# Fitting a helical minibinder to a bacterial phosphoesterase

This site on a bacterial phosphoesterase asks a binder to cover a greasy patch while living with the polar groups around it. The target's Phe13, Val14, Leu17, Leu41, Leu45 and Met46 offer hydrophobic surface, and Asn12, Gln18, Ser21 and His47 offer hydrogen bonds. The acidic Glu37 and Asp38 and the basic Arg131 add charges of both signs.

Target sequence: MKVLVVSDTHGNFVPALQAHSLTQPVDAVIHLGDGIEDANLLRNLMHLDVIAVSGNCDHDATVPREVLWECEGKRVLLVHGDAYGVKGGLERLKQRAVEVCAHVVLFGHSHRATCITTSGILFLNPGTLTRTSANKTFATIEISEESINARLHDIP

Starting binder, 94 residues: HHHETKEEIMEQMFRLIEQLSHGDHELAEEMIELIKKLAKSKGEDQKKITQKLLQKIIKLSKLAEAASDDDDDDEEEDNKKLRKIGQLIIKLQQ

A model of the two together, with the target as the first chain:
Amino acid sequence: MKVLVVSDTHGNFVPALQAHSLTQPVDAVIHLGDGIEDANLLRNLMHLDVIAVSGNCDHDATVPREVLWECEGKRVLLVHGDAYGVKGGLERLKQRAVEVCAHVVLFGHSHRATCITTSGILFLNPGTLTRTSANKTFATIEISEESINARLHDIP
Amino acid sequence: HHHETKEEIMEQMFRLIEQLSHGDHELAEEMIELIKKLAKSKGEDQKKITQKLLQKIIKLSKLAEAASDDDDDDEEEDNKKLRKIGQLIIKLQQ
Repeated sequence: MKVLVVSDTHGNFVPALQAHSLTQPVDAVIHLGDGIEDANLLRNLMHLDVIAVSGNCDHDATVPREVLWECEGKRVLLVHGDAYGVKGGLERLKQRAVEVCAHVVLFGHSHRATCITTSGILFLNPGTLTRTSANKTFATIEISEESINARLHDIP
Repeated sequence: HHHETKEEIMEQMFRLIEQLSHGDHELAEEMIELIKKLAKSKGEDQKKITQKLLQKIIKLSKLAEAASDDDDDDEEEDNKKLRKIGQLIIKLQQ
């Protein structure tokens, strides 16, 4: 299963279109918050399966702050990250990941592309697609029963 | 509760495209023709035309960005216009 992961679009949906165009085919899209309107536009415009969590800048109360998604026998924790102080380090988020037995944690908020494994758990931040960022990034993750492979990408 | 006609939706899109094209008449004409075809299409043809329009939207965004690199307010307005075009495509598909 191949998934496009984007975050922190802040109204700049066209780079998310680019990311999708560059990575097709994908089975799903994950949007990690601070741009839920961009996620909704992608979903409706392209008829995509989009899983979203809300961030600190989002106004849509129907979008959850946290999702535990099961994919190919893996438990994938989706958060924006602000509730866990991810700008100051991953300790609180790691505690949550252990609590829910996550294999993968997808998070945003810091705008910093990150791909690290700690305590056997993969932590992936796709970075930001916000207009003012000099380094617009996104991620792909491939999940199977046998393996988890994440890649970070730049918008060209 | 007012329902826009397809003609009203297309006219809004044409105005936004002209504002964002910055004199690239060929791109604007290509998008206008695709929008007209979209309005008459259904099913798989509609999806194919939408994909072509999305590629043109990406190109249009690059033109608008190049024209306003030093003004954050202009770039934010351009992003709102691009999002509006996307929203209007969804309405036109209905």

The binder meets the site with its third and fourth helices. Helix 3 lays Leu54 and Ile58 against the target's Leu17. Helix 4 sets Ile89 and Ile90 on target Leu45, pairs Arg83 with the target's acids, and points Asp72, Glu75 and Glu76 at target Arg131.

Every structure and outcome here is a computational prediction, and none has been measured. Each variant is built on the best design so far, called the reference, and compared with it. Substitutions are always in the binder.

## 1. Thr50 to Val and Ser61 to Gln

Changing Thr50 to Val and Ser61 to Gln, both in helix 3, is predicted to be helpful. Gln61 keeps serine's contact with target Val14 and is long enough to hydrogen-bond to target Asn12. Val50, like the threonine, only grazes target Leu45.

Elsewhere, binder Ile57 settles on target Val14, and binder Asn79 and Gln93 gain hydrogen bonds to the target's Gly11 backbone and His47, respectively. The glutamine's reach is a plausible cause, though neither change is tested alone. Both carry forward into the new reference.

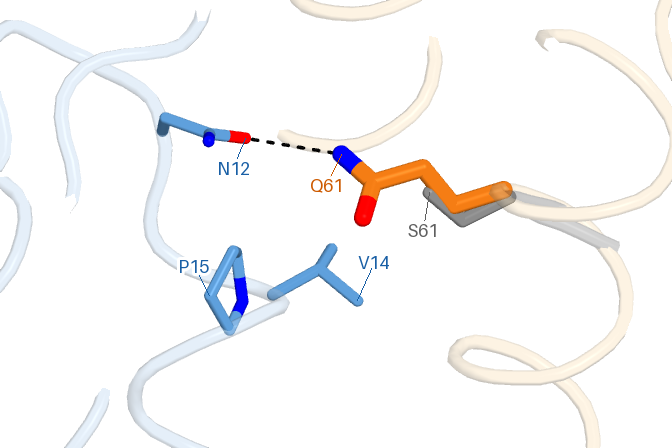
Ser61 to Gln beside target Asn12, Val14 and Pro15, with the old side chain gray, the new one orange and target residues blue. Throughout, dashed lines are the polar contacts of just the one model drawn; the description keeps to bonds found in a majority of the models.

## 2. Glu75 to Asp and Arg83 to Glu

With Glu75 to Asp and Arg83 to Glu in helix 4, the modelled interaction gets weaker. The shorter Asp75 still touches target Arg131 but loses the salt bridge. Arg83 lies across the target's Gly11, Phe13 and Leu41 and pairs with its Asp38, whereas Glu83 keeps only the Leu41 packing and brings a negative charge near Asp38. Turning attraction into repulsion probably costs the most, and the reference stays.

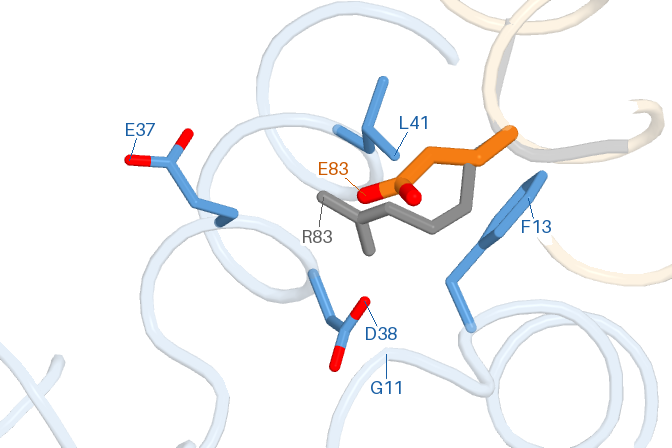
Arg83 to Glu among target Gly11, Phe13, Glu37, Asp38 and Leu41.

## 3. Asp72 to Glu and Asn79 to Thr

Asp72 to Glu with Asn79 to Thr is predicted to be harmless, but brings no gain. Asp72 holds target Arg131 through a salt bridge and a backbone hydrogen bond, while Glu72 hardly reaches it, and binder Glu76 loses its salt bridge there too. Thr79 trades the bond to the target's Gly11 backbone for packing on its Asn12. These polar links seem to be expendable, and the reference is unchanged.

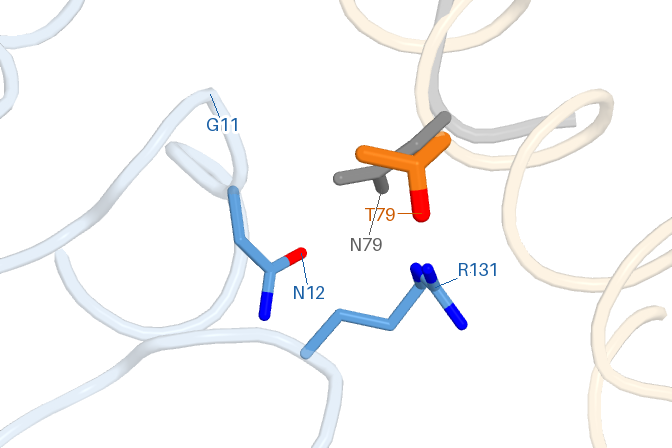
Asn79 to Thr near target Gly11, Asn12 and Arg131.

## 4. Glu76 to Pro and Ile89 to Lys

Glu76 to Pro together with Ile89 to Lys gives a large predicted loss. The model cannot place this binder with confidence, so its new contacts are unknown. In the reference, Glu76 pairs with target Arg131 and Ile89 rests on target Leu45. Proline lacks the backbone NH that a helix needs, and lysine brings charge to a hydrophobic contact. Either could be responsible, and both are dropped.

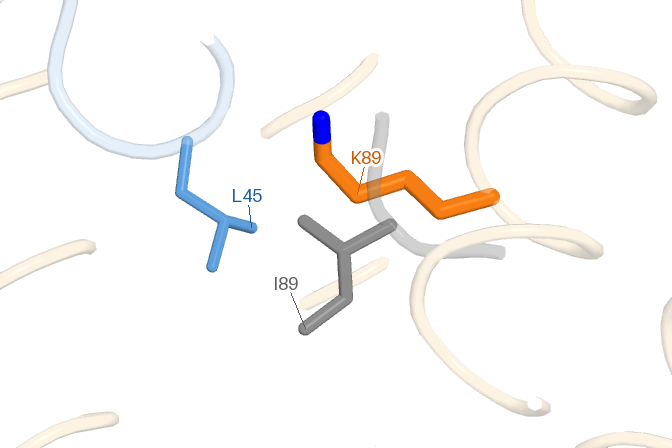
Ile89 to Lys beside target Leu45, with the variant laid onto the reference's pose.

## 5. Glu75 to Lys and Leu82 to Met

The variant with Glu75 to Lys and Leu82 to Met is about as likely to bind as the reference, by the model. Lys75 stays against target Arg131 without the salt bridge. Where Leu82 sits on target Val14, the more flexible Met82 only brushes Val14 and Phe13. Binder Arg83 also lets go of target Asp38. The contacts don't explain why these losses cost so little, and neither change is kept.

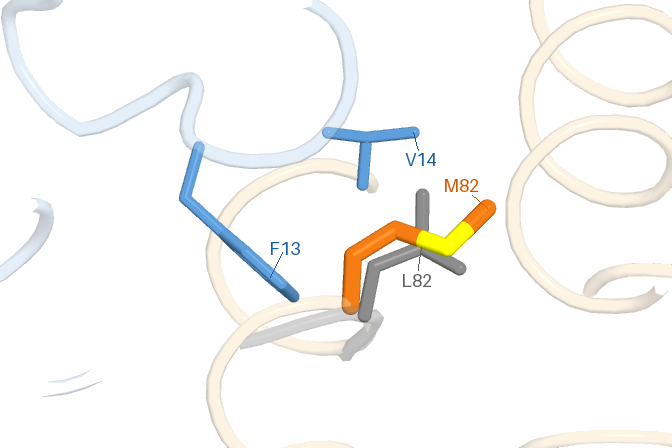
Leu82 to Met next to target Phe13 and Val14.

## 6. Gln61 to Asn and Gly86 to Asn

Gln61 to Asn plus Gly86 to Asn is expected to make a much weaker binder. Asn61, one carbon shorter, still touches target Val14 but no longer bonds to target Asn12. Gly86, in helix 4, lies in light contact with the target's Leu41 and Leu45, and Asn86 pushes an amide against both and against Phe13.

Burying a polar group there may cost water bonds that nothing replaces, and the added bulk may shift the helices: binder Ile58 leaves target Val14, and binder Arg83 leaves target Phe13. The variant is discarded.

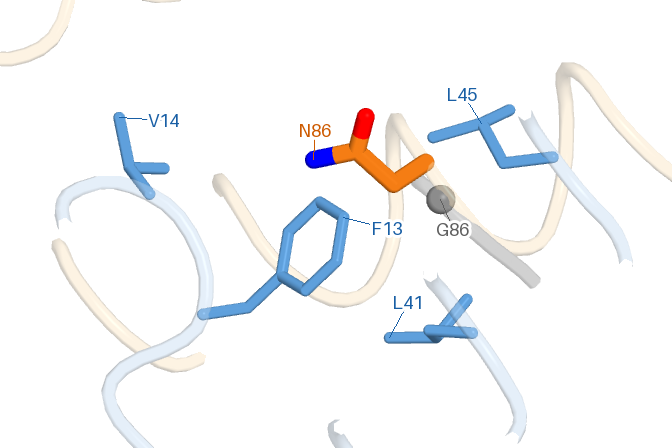
Gly86 to Asn facing target Phe13, Val14, Leu41 and Leu45.

## 7. Gln55 to Leu and Asn79 to Thr

Combining Gln55 to Leu with Asn79 to Thr leaves predicted binding about level. Leucine cannot make the glutamine's hydrogen bond from helix 3 to target Ser21, and only skims that residue. Thr79 again gives up the target's Gly11 backbone to lean on its Asn12. The Ser21 bond appears to matter little, and the reference stands.

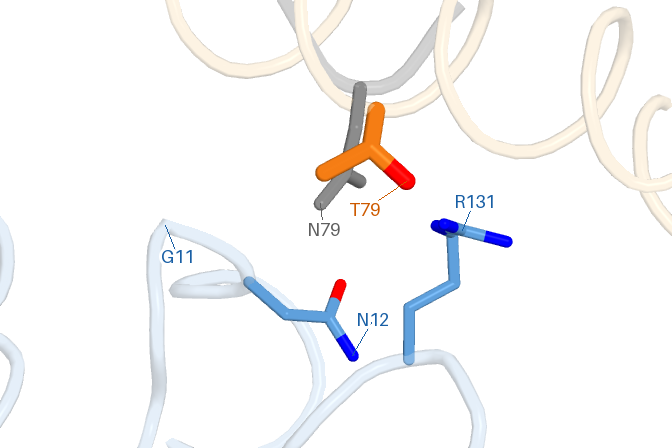
Asn79 to Thr with target Gly11, Asn12 and Arg131.

## 8. Ile58 to Lys and Lys62 to Glu

The modelled interaction gets far weaker with Ile58 to Lys and Lys62 to Glu in helix 3. Ile58 fits among the target's Val14, Leu17 and Gln18, and Lys58 loses Leu17. Lys62 only grazes target Gln18, and Glu62 has no lasting contact. Binder Gln55 and Ile57 also lose their partners.

The likelier culprit is the charge that replaces a central hydrophobic side chain, although the pair isn't separated. Neither is carried forward.

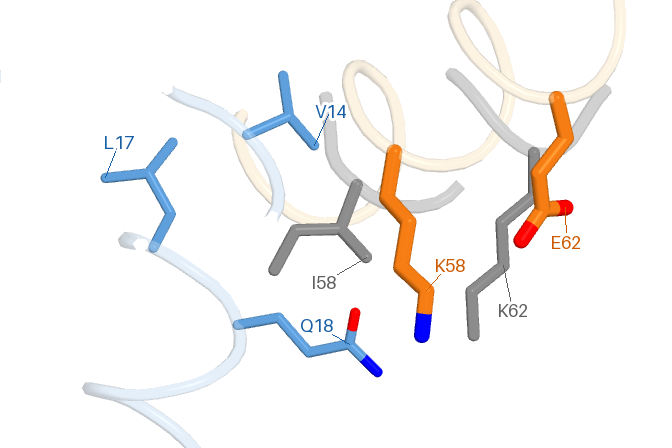
Ile58 to Lys and Lys62 to Glu opposite target Val14, Leu17 and Gln18.

## 9. Glu75 to Lys and Gln93 to Arg

Glu75 to Lys and Gln93 to Arg yield neither a predicted gain nor a loss. Lys75 again forfeits the salt bridge to target Arg131. At the end of helix 4, Arg93 keeps the hydrogen bond to target His47 and also reaches the backbone of the target's Asn44 and Leu45. The effects may cancel, or both may be small because water competes for such bonds. The reference remains.

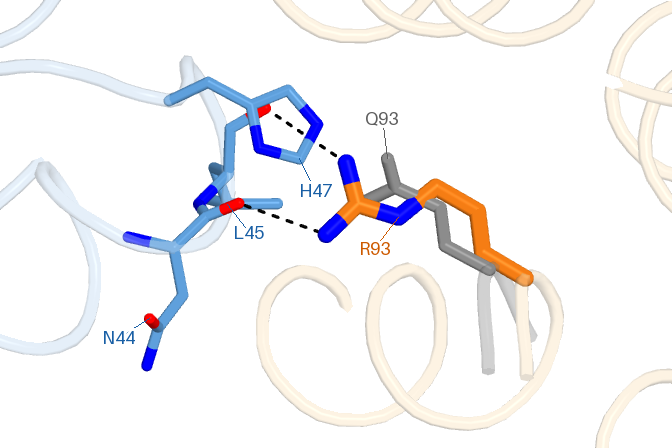
Gln93 to Arg near target Asn44, Leu45 and His47.

## 10. Glu75 to Asp and Asn79 to Gln

Glu75 to Asp with Asn79 to Gln is predicted to be neutral. The longer Gln79 bonds to the target backbone at His10 as well as Gly11, and packs on Gly11, Asn12 and Arg131. Meanwhile Asp75 and binder Glu76 lose their salt bridges to target Arg131. The pair is not kept, but the tolerance of Asp75 here points further toward Glu83 as the trouble in variant 2.

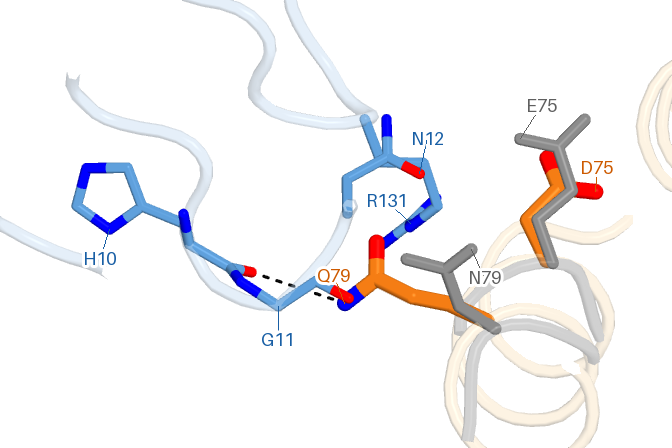
Asn79 to Gln and Glu75 to Asp beside target His10, Gly11, Asn12 and Arg131.

## 11. Leu54 to Asn and Asn79 to Thr

Leu54 to Asn with Asn79 to Thr produces a predicted gain. Leu54 packs on the target's Leu17, Leu45 and Met46. Asn54 keeps Leu17, leaves Met46 and hydrogen-bonds to the Leu45 backbone, while binder Val50 now packs on target Leu45 and His47. Thr79 makes its usual move from target Gly11 to Asn12.

Since Thr79 brings no gain in variants 3 and 7, Asn54 is the likelier contributor, though it is never tried alone. An amide can suit the border of a hydrophobic patch when it finds a backbone partner. Both substitutions enter the new reference.

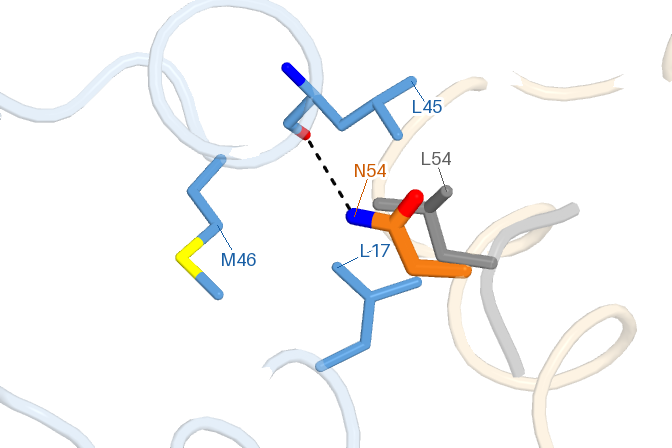
Leu54 to Asn against target Leu17, Leu45 and Met46.

## 12. Arg15 to Thr and Ile57 to Leu

Arg15 to Thr and Ile57 to Leu are predicted to be harmless. Binder position 15, in helix 1, has no lasting target contact with either side chain. Ile57 rests on target Val14, whereas Leu57 turns to the target's Phe13 and Leu17. One hydrophobic contact seems as good as the other, and the reference is retained.

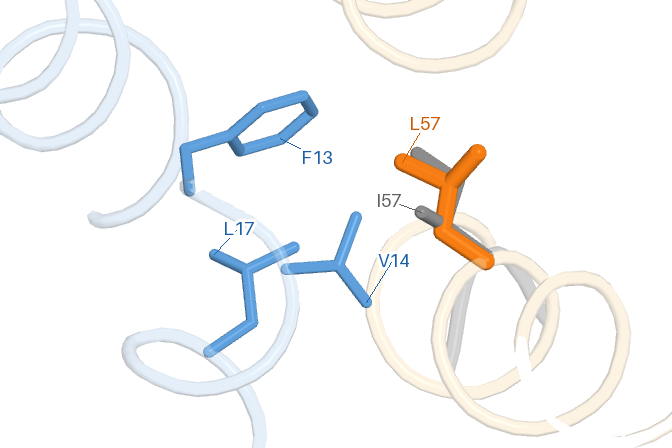
Ile57 to Leu among target Phe13, Val14 and Leu17.

## 13. His2 to Ser and Arg83 to Phe

With His2 to Ser and Arg83 to Phe, the modelled interaction holds steady. Position 2 lies in a loop off the interface. In this reference Arg83 packs on the target's Phe13 and Leu41 without a salt bridge, and Phe83 covers both while also touching Glu37 and Asp38. Taken with variant 2, this suggests that the position needs nonpolar bulk more than positive charge. Neither substitution is adopted.

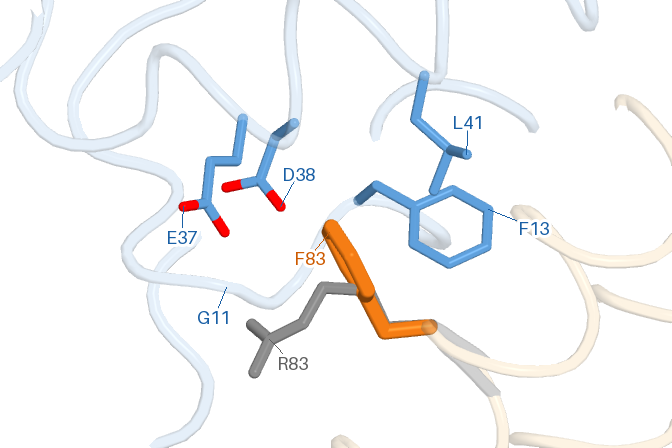
Arg83 to Phe beside target Gly11, Phe13, Glu37, Asp38 and Leu41.

## 14. Lys47 to Asn and Gln55 to Tyr

Lys47 to Asn with Gln55 to Tyr, both in helix 3, is expected to bind about as well as the reference. Binder Asn47 keeps the lysine's packing on target His47 and adds a hydrogen bond to it. Tyr55 loses target Ser21 and finds no other partner, while binder Arg83 gains a salt bridge to target Glu37. The Ser21 bond again looks dispensable, and the reference stays.

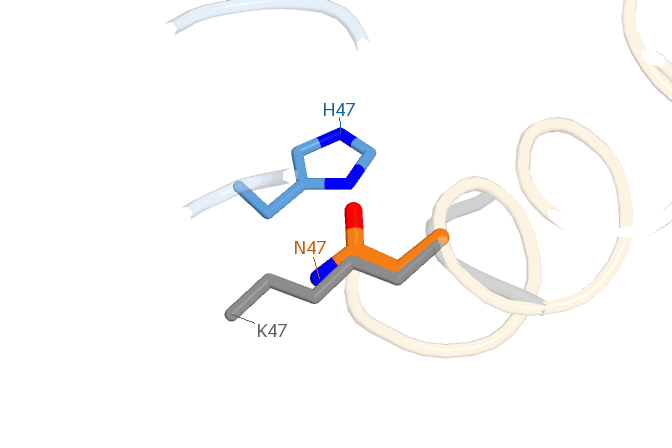
Binder Lys47 to Asn next to target His47.

## 15. Gln61 to Arg and Glu75 to Gly

Gln61 to Arg and Glu75 to Gly make little predicted difference, and are not kept. Arg61 packs on the target's Val14 and Pro15, but loses the Asn12 bond and approaches the like charge of target Lys136. Gly75 all but abandons target Arg131. The Asn12 bond is apparently not essential, which casts more suspicion on Asn86 in variant 6, although arginine's extra packing may compensate here.

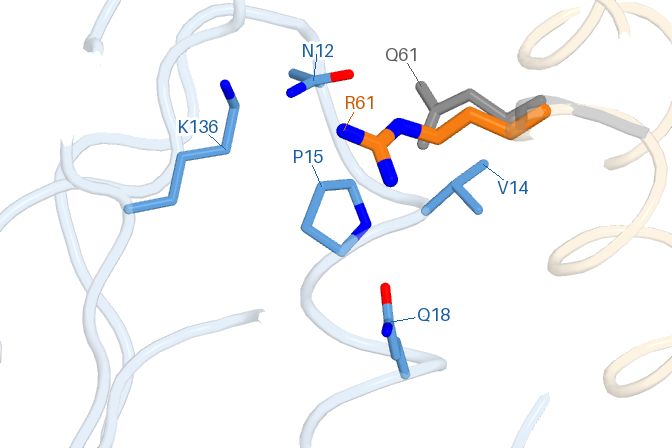
Gln61 to Arg near target Asn12, Val14, Pro15, Gln18 and Lys136.

## 16. Lys47 to Met and Glu76 to Ile

Lys47 to Met plus Glu76 to Ile is predicted to be neither helpful nor harmful. Binder Met47 lies on target His47 as the lysine does. Glu76 only grazes target Arg131 in this reference, and Ile76 packs against it. Losing this acid is tolerated, so variant 4 more likely suffers from the proline itself or from Lys89. The reference is unchanged.

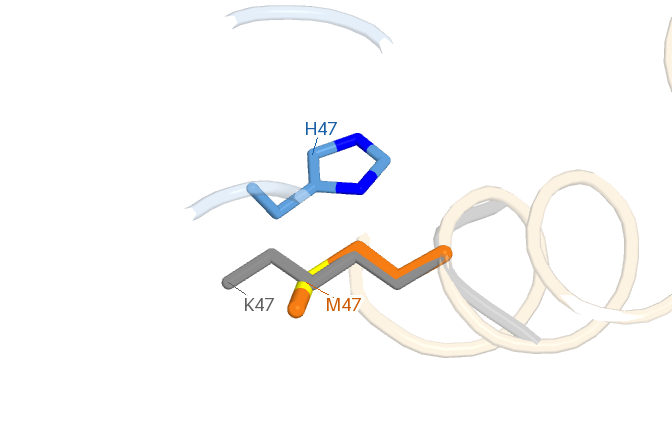
Binder Lys47 to Met beside target His47.

## The resulting design

The best design is variant 11, carrying Thr50 to Val, Leu54 to Asn, Ser61 to Gln and Asn79 to Thr. It is expected to be a much stronger binder than the starting design, and the model is confident of its interface.

Final binder: HHHETKEEIMEQMFRLIEQLSHGDHELAEEMIELIKKLAKSKGEDQKKIVQKLNQKIIKLQKLAEAASDDDDDDEEEDTKKLRKIGQLIIKLQQ

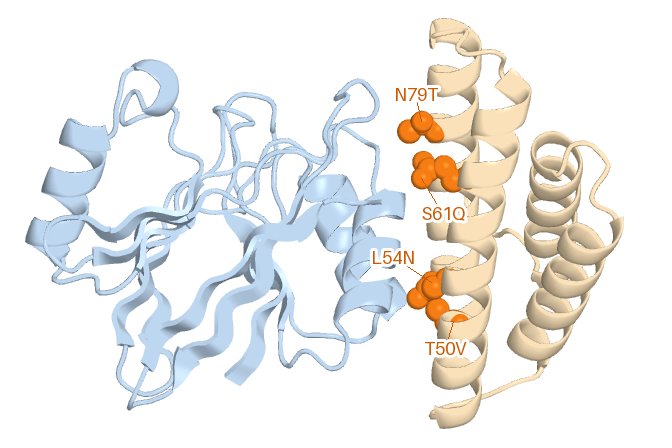
The whole final complex, with the target pale blue, the binder pale orange and side chains that differ from the start as orange spheres.

## What this target wants

The predictions favor a hydrophobic center: binder Ile57, Ile58 and Leu82 over the target's Val14 and Leu17, and Val50, Ile89 and Ile90 around its Leu45. Position 83 suits a large side chain, Arg or Phe, that covers target Phe13 and Leu41, and position 86 is safest left as glycine. At the borders, the favored design has Asn54 bonded to the target's Leu45 backbone and a long side chain at 61 over target Val14. Binder positions 47, 55, 79 and 93 accept alternatives, and no single salt bridge to target Arg131 appears essential.

Because the substitutions come in pairs, the warnings are inferences. The predictions argue against lysine at 58 or 89, an acid at 83 near target Asp38, a polar side chain crowded into 86, and proline within helix 4.